Nanobody variants against a PrcB family protein

A tyrosine, with its broad ring and hydrogen-bonding hydroxyl, sits in a loop of our target, a protease complex subunit PrcB family protein. Around it lie other loops, strands and part of a helix. What does a nanobody need to fit this surface?

The target sequence: MVKENKEKTGDIEYTVVKEEELPKELQKQIEQKKEDPMKISYGDQGMLYIVRGYGEKDTEGYQAEVRELYETKNAIYIRTYLKGPESEEEAKEKKTCPYVAVKMPYSAKKIRFDE

The starting nanobody: QLQLVESGGGLVQPGGSLRLSCEASGSTFSGYAMAWYRQAPGKQRELVAWISSDGYKYYADSVKGRFTISRDNAKNTVYLQMNSLRPEDTAIYYCAAFEHWGEDFTEHWGKGTPVTVSS

Predicted starting complex, target first:
Amino acid sequence: MVKENKEKTGDIEYTVVKEEELPKELQKQIEQKKEDPMKISYGDQGMLYIVRGYGEKDTEGYQAEVRELYETKNAIYIRTYLKGPESEEEAKEKKTCPYVAVKMPYSAKKIRFDE
Amino acid sequence: QLQLVESGGGLVQPGGSLRLSCEASGSTFSGYAMAWYRQAPGKQRELVAWISSDGYKYYADSVKGRFTISRDNAKNTVYLQMNSLRPEDTAIYYCAAFEHWGEDFTEHWGKGTPVTVSS
Repeated sequence: MVKENKEKTGDIEYTVVKEEELPKELQKQIEQKKEDPMKISYGDQGMLYIVRGYGEKDTEGYQAEVRELYETKNAIYIRTYLKGPESEEEAKEKKTCPYVAVKMPYSAKKIRFDE
Repeated sequence: QLQLVESGGGLVQPGGSLRLSCEASGSTFSGYAMAWYRQAPGKQRELVAWISSDGYKYYADSVKGRFTISRDNAKNTVYLQMNSLRPEDTAIYYCAAFEHWGEDFTEHWGKGTPVTVSS
């Protein structure tokens, strides 16, 4: 039986990335998958991109946020949160696909999305 | 399917040089980031250097300026040139290949080649 060691060994320097600043191939993957919950990683030019999407929602006002991004000896863990609209005015009816994307220096570890 | 075989390790005096090679076989080499890791007795495995599929390079602080990673796609081989070697560079050196794509992460490891830096 193999247990995954979740003991944190370090924080990761990362940047939240706007859609237009993502690599074109990653933008294409997001467009194809964003209507369903998605967990994507993509390596490009020495950087590792990590994307968490929450699928289609019926309103505006949702914001996906990173709570924690850290590494252990075996893996990278990312914890995200979907913040909903705070009022009816923010919840204007419109189909949206909230997600958050980050970039970090490339790391040769698998990524675990902590829910 | 992808198999990695390291070579070039051995015994060397402080201040000396070694060149490690890692030859890949079994599938395409070009889509992978390649890395060298090392593990000294009693210590955790640590990243030494890596090179992305498109040629970006990274070095651990402890080896910057002394070690150089390179790749030869025609020979499916990645190299680590190690200069100005120190006793603390003594370790088993491992070649690894990695790819992040979509929801998948793929990793392959060699069996390692020992390097001893000693008088």

Every structure and binding effect here is computed rather than measured. Residues are numbered sequentially along each chain, not by an antibody scheme. Each variant makes one mutation in the nanobody's binding loops, the CDRs, and is compared with the parent sequence, the best design so far.

What happens when Ser52 in CDR2 becomes Phe?

Prediction: The variant outperforms the start in silico and becomes the parent sequence. The starting nanobody has no reliably modelled pose, whereas Phe52 rests against the target's Gly46 and Tyr106. Its ring probably supplies a packing surface that serine lacks.

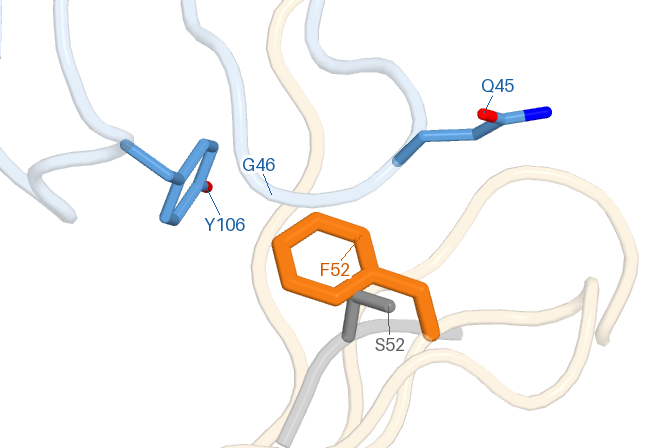
Ser52 to Phe, with the old side chain gray, the new one orange, and target Gly46, Gln45 and Tyr106 blue. Each close-up shows one of several predicted models, with close polar atoms joined by dashes; a bond that most other predictions lack is treated as absent in the text.

What about His100 to Gln, in CDR3?

Prediction: Predicted affinity decreases sharply. Histidine nestles among the target's Ser41, Tyr42, Leu48 and Tyr106, hydrogen bonding to Tyr106 and the Lys109 backbone. Glutamine can also hydrogen bond, yet gives no dependable pose, suggesting that the ring's shape matters. His100 stays.

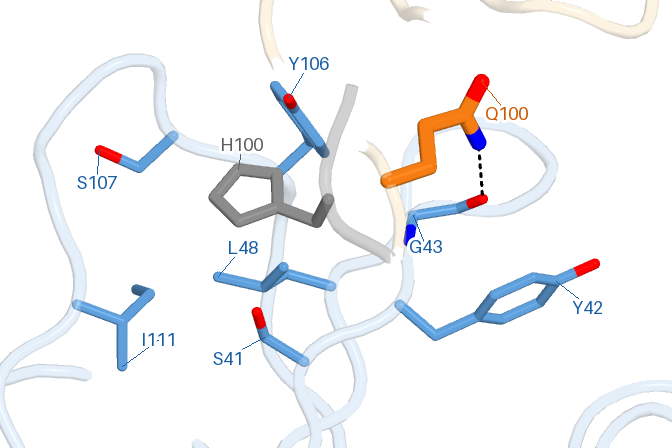
His100 to Gln, with target Ser41, Tyr42, Leu48 and Tyr106.

How does Trp50 to Arg, in CDR2, fare?

Prediction: It underperforms badly in silico, so Trp50 is retained. Tryptophan lies against the target's Tyr106, and with arginine the binding arrangement becomes uncertain. A flexible, charged chain seems a poor substitute for a broad aromatic face.

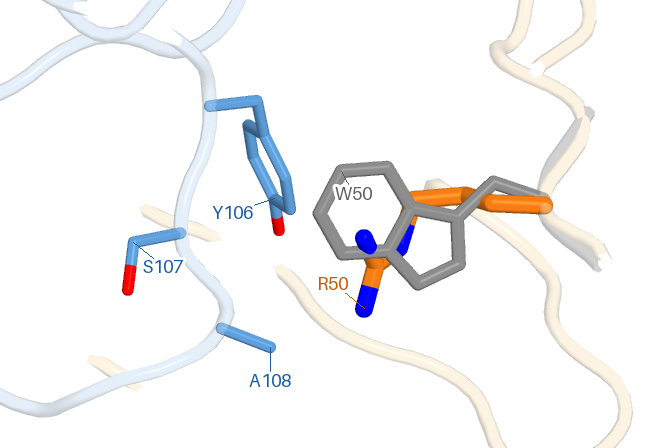
Trp50 to Arg, with target Tyr106, Ser107 and Ala108.

What if Glu103 in CDR3 becomes Leu?

Prediction: Predicted affinity falls steeply, and Glu103 stays. Glutamate lies against the target's Lys39, where opposite charges may help. Leucine offers no such attraction, and the variant cannot be placed with confidence.

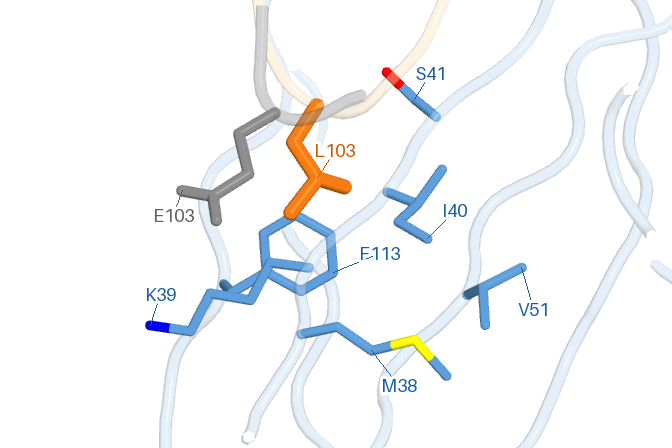
Glu103 to Leu, overlaid on the parent's pose, with target Lys39, Ile40 and Ser41.

And next door, Gly102 to Lys?

Prediction: This variant greatly underperforms in silico and is set aside. Glycine's backbone hydrogen bonds to the target's Gln29 and to the backbone of Ser41. With lysine no convincing pose emerges, perhaps because a long side chain obstructs this close approach.

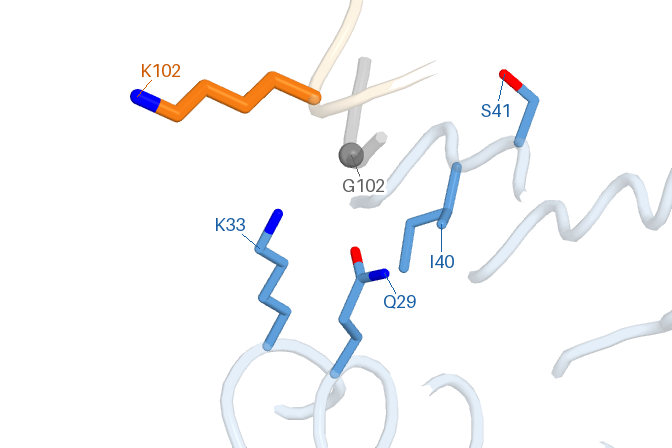
Gly102 to Lys, overlaid on the parent's pose, with target Gln29, Lys33 and Ser41.

What does Asp54 to Gly do in CDR2?

Prediction: Predicted affinity increases greatly, and Gly54 joins the parent sequence. Aspartate contacts the target's Gln45 but brings a negative charge close to its Asp44. Glycine only grazes Gln45, so relief from repulsion probably outweighs the lost packing.

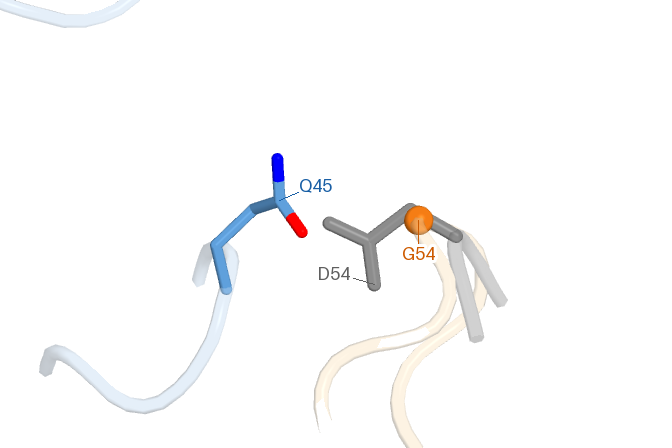
Asp54 to Gly, with target Gln45.

How about Phe105 to Tyr, in CDR3?

Prediction: Predicted affinity is essentially unchanged, so Phe105 stays. Both rings lie along the target's Ala108, Lys109 and Lys110. Tyrosine adds a hydrogen bond to the Ala108 backbone, and the binder's Trp50 gains contact with Ala108. Extra contacts need not bring a net gain, possibly because a hydroxyl must give up water to form its bond.

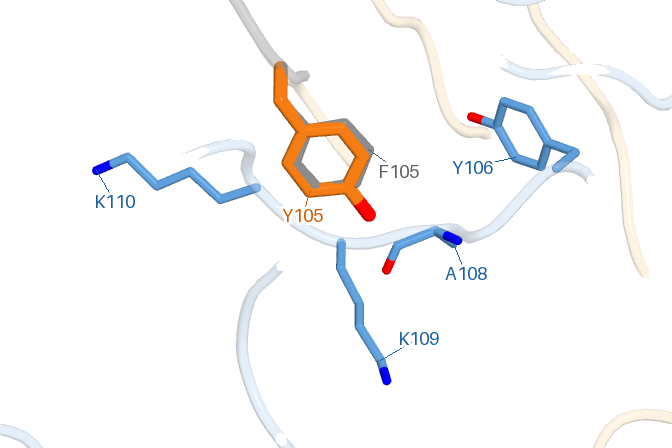
Phe105 to Tyr, with target Ala108, Lys109 and Lys110.

What follows from Gly102 to Met?

Prediction: There is a large decrease in predicted affinity, and Gly102 remains. The pose that bonds its backbone to the target's Gln29 and Ser41 is no longer reliably found. Since uncharged methionine fares like lysine, limited space or a need for glycine's flexibility is a likelier cause than charge.

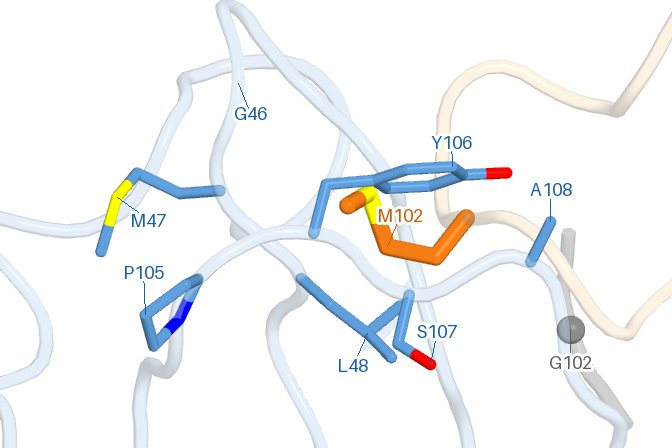
Gly102 to Met, overlaid on the parent's pose, with target Met47, Leu48 and Tyr106.

What if His100 becomes Leu?

Prediction: The variant underperforms by a wide margin in silico, with no trustworthy pose, and is dropped. In the parent sequence, histidine keeps its earlier contacts and also reaches the target's Ile111. Neither polar glutamine nor nonpolar leucine replaces it, so this niche appears to need a flat ring and hydrogen bonding together.

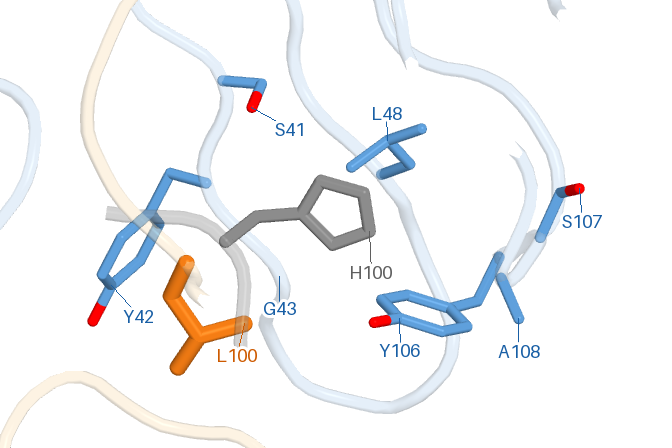
His100 to Leu, with target Ser41, Tyr42, Leu48 and Tyr106.

How does Trp101 to Ser, in CDR3, compare?

Prediction: Predicted affinity decreases, so Trp101 stays. Tryptophan leans on the target's Gln29 and Tyr42 and makes a backbone hydrogen bond with Ser41, while serine merely brushes Ser41. The binder's Gly102 gains a bond to Ser41 but loses one to Gln29. The large ring may help seat this stretch of loop.

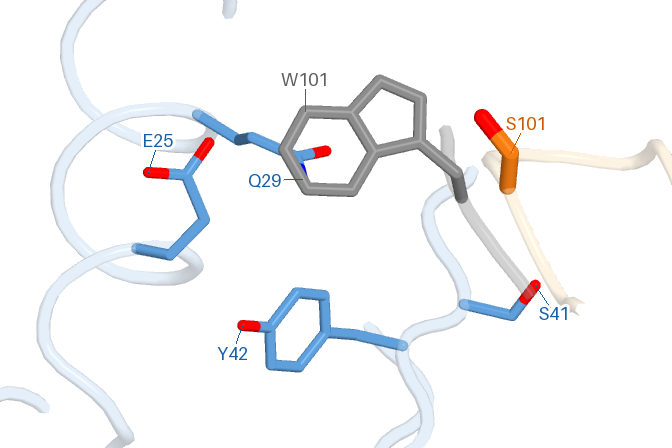
Trp101 to Ser, with target Gln29, Ser41 and Tyr42.

And Glu103 to Trp?

Prediction: It underperforms severely in silico and is discarded. Glutamate's contact with the target's Lys39 gives way to an uncertain pose. As with leucine, hydrophobic bulk seems ill suited to this position.

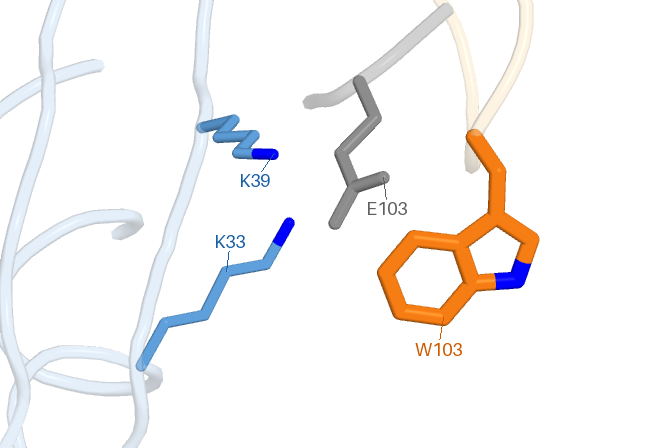
Glu103 to Trp, overlaid on the parent's pose, with target Lys33 and Lys39.

What happens with Phe105 to Gln?

Prediction: Predicted affinity drops far below that of the parent sequence, which stands. Without the ring against the target's Ala108, Lys109 and Lys110, no reliable complex is modelled. Lysines have long hydrocarbon stems, so this patch may be more nonpolar than its charges suggest.

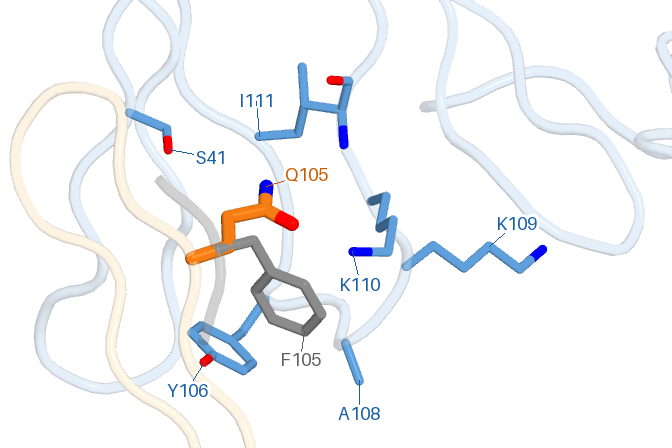
Phe105 to Gln, with target Ala108, Lys109 and Lys110.

What about Phe105 to Leu?

Prediction: The variant underperforms in silico and is not kept. Leucine still covers the target's Ala108, Lys109 and Lys110, but contacts shift along CDR3. The loop gains hydrogen bonds to the target's Ser41, Ser107 and Ile111, while the binder's His100 and Trp101 lose contact with target Tyr42, and Trp101 with Gln29 too. The new bonds apparently do not repay the lost packing.

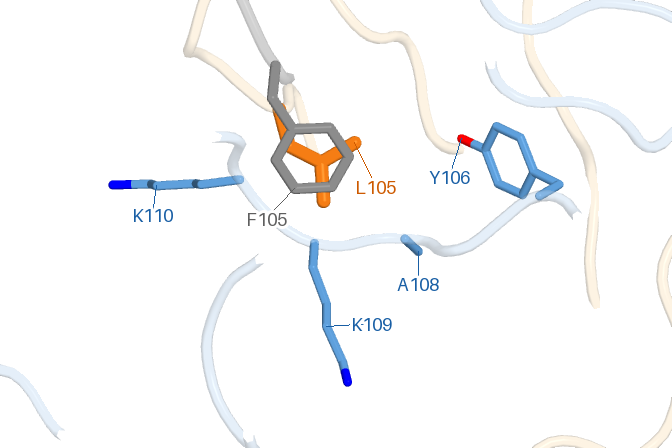
Phe105 to Leu, with target Ala108, Lys109 and Lys110.

What does Phe98 to Ser do in CDR3?

Prediction: Predicted affinity decreases greatly, and Phe98 is retained. Its ring sits against the target's Ala108, and serine leaves the pose unresolved. That contact alone hardly explains so large an effect; the ring may also support the shape of CDR3.

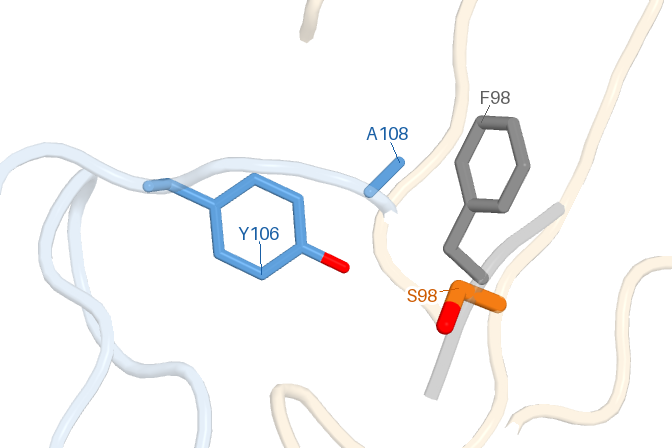
Phe98 to Ser, overlaid on the parent's pose, with target Tyr106 and Ala108.

Back in CDR2, how does Gly54 to Ser fare?

Prediction: Serine underperforms glycine in silico, so Gly54 stays. Where glycine skims the target's Gln45, serine skims both Asp44 and Gln45, and the binder's Phe52 loses its packing against Gln45. Charge is therefore probably not the whole story here: even a small, neutral side chain may disturb the fit.

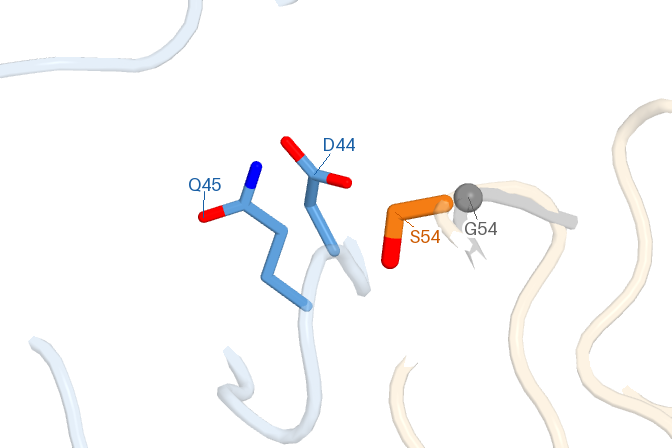
Gly54 to Ser, with target Asp44 and Gln45.

What if Glu103 becomes Gly?

Prediction: Predicted affinity decreases, and glutamate keeps its place. Packing against the target's Lys39 dwindles to faint contact with Lys39, Ile40 and Ser41. The penalty is milder than with leucine or tryptophan, suggesting that losing glutamate costs something and adding hydrophobic bulk costs more.

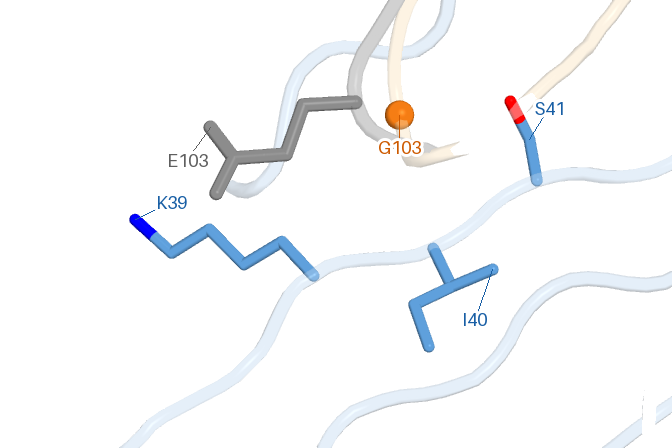
Glu103 to Gly, with target Lys39, Ile40 and Ser41.

And Phe105 to His?

Prediction: This mutation underperforms heavily in silico and is left behind. Phenylalanine's fit along the target's Ala108, Lys109 and Lys110 gives way to no clear pose. Histidine is aromatic but smaller and more polar, so a ring alone seems insufficient.

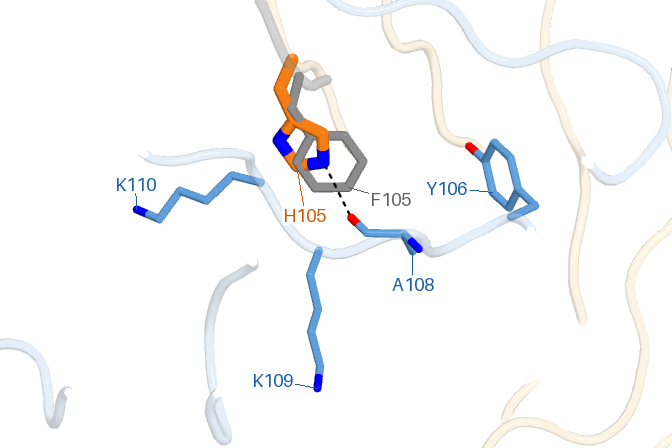
Phe105 to His, with target Ala108, Lys109 and Lys110.

What comes of Ala33 to Ile, in CDR1?

Prediction: Predicted affinity increases, and Ile33 is carried forward. Both residues contact the target's Tyr106, but isoleucine probably fills the space beside the ring more fully. The binder's Glu103 also gains a backbone-to-backbone hydrogen bond with target Lys39, which may contribute.

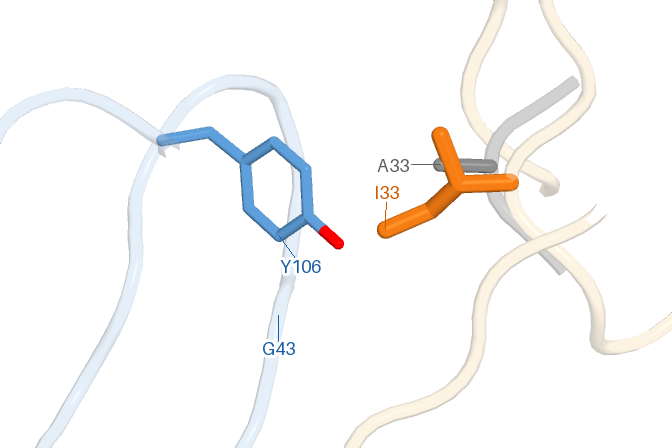
Ala33 to Ile, with target Gly43 and Tyr106.

How does Phe52 to Thr compare?

Prediction: Predicted affinity decreases sharply, so Phe52 stays. Phenylalanine spans the target's Asp44, Gln45, Gly46 and Tyr106, whereas threonine scarcely reaches Gly46. The binder's His100 gains contact with target Ile111, but its Glu103 loses both packing and backbone bonding with Lys39. Like the original serine, threonine seems too small to bridge these target loops.

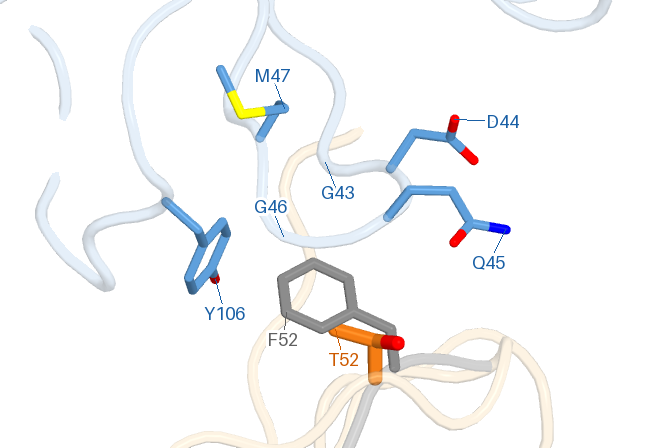
Phe52 to Thr, with target Asp44, Gln45, Gly46 and Tyr106.

The best design overall combines Ala33 to Ile, Ser52 to Phe and Asp54 to Gly. It far outperforms the start in silico, and its interface is modelled with confidence.

Its sequence: QLQLVESGGGLVQPGGSLRLSCEASGSTFSGYIMAWYRQAPGKQRELVAWIFSGGYKYYADSVKGRFTISRDNAKNTVYLQMNSLRPEDTAIYYCAAFEHWGEDFTEHWGKGTPVTVSS

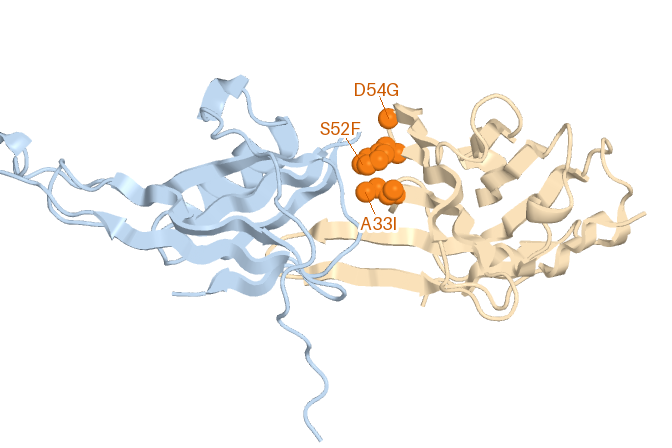
The final complex, with the target pale blue, the binder pale orange, and side chains that differ from the start as orange spheres.

So what does this target want from a binder? The predictions favor surrounding its Tyr106 with substantial side chains: the binder's Ile33, Trp50 and Phe52 for packing, and His100 for both packing and hydrogen bonds. Along the target's Ala108 to Lys110 they favor large aromatic groups, with Phe at binder position 98 and Phe or Tyr at 105. Beside the target strand from Lys39 to Tyr42, they favor the binder's Trp101 for its broad surface, Gly102 for close backbone bonding and Glu103 to meet the lysine. Near the target's Asp44, glycine is the best of the residues tried at binder position 54.

In the binder, the predictions argue against a negative charge at 54, long side chains at 102, hydrophobic bulk at 103, and trading the interface rings for small or flexible side chains.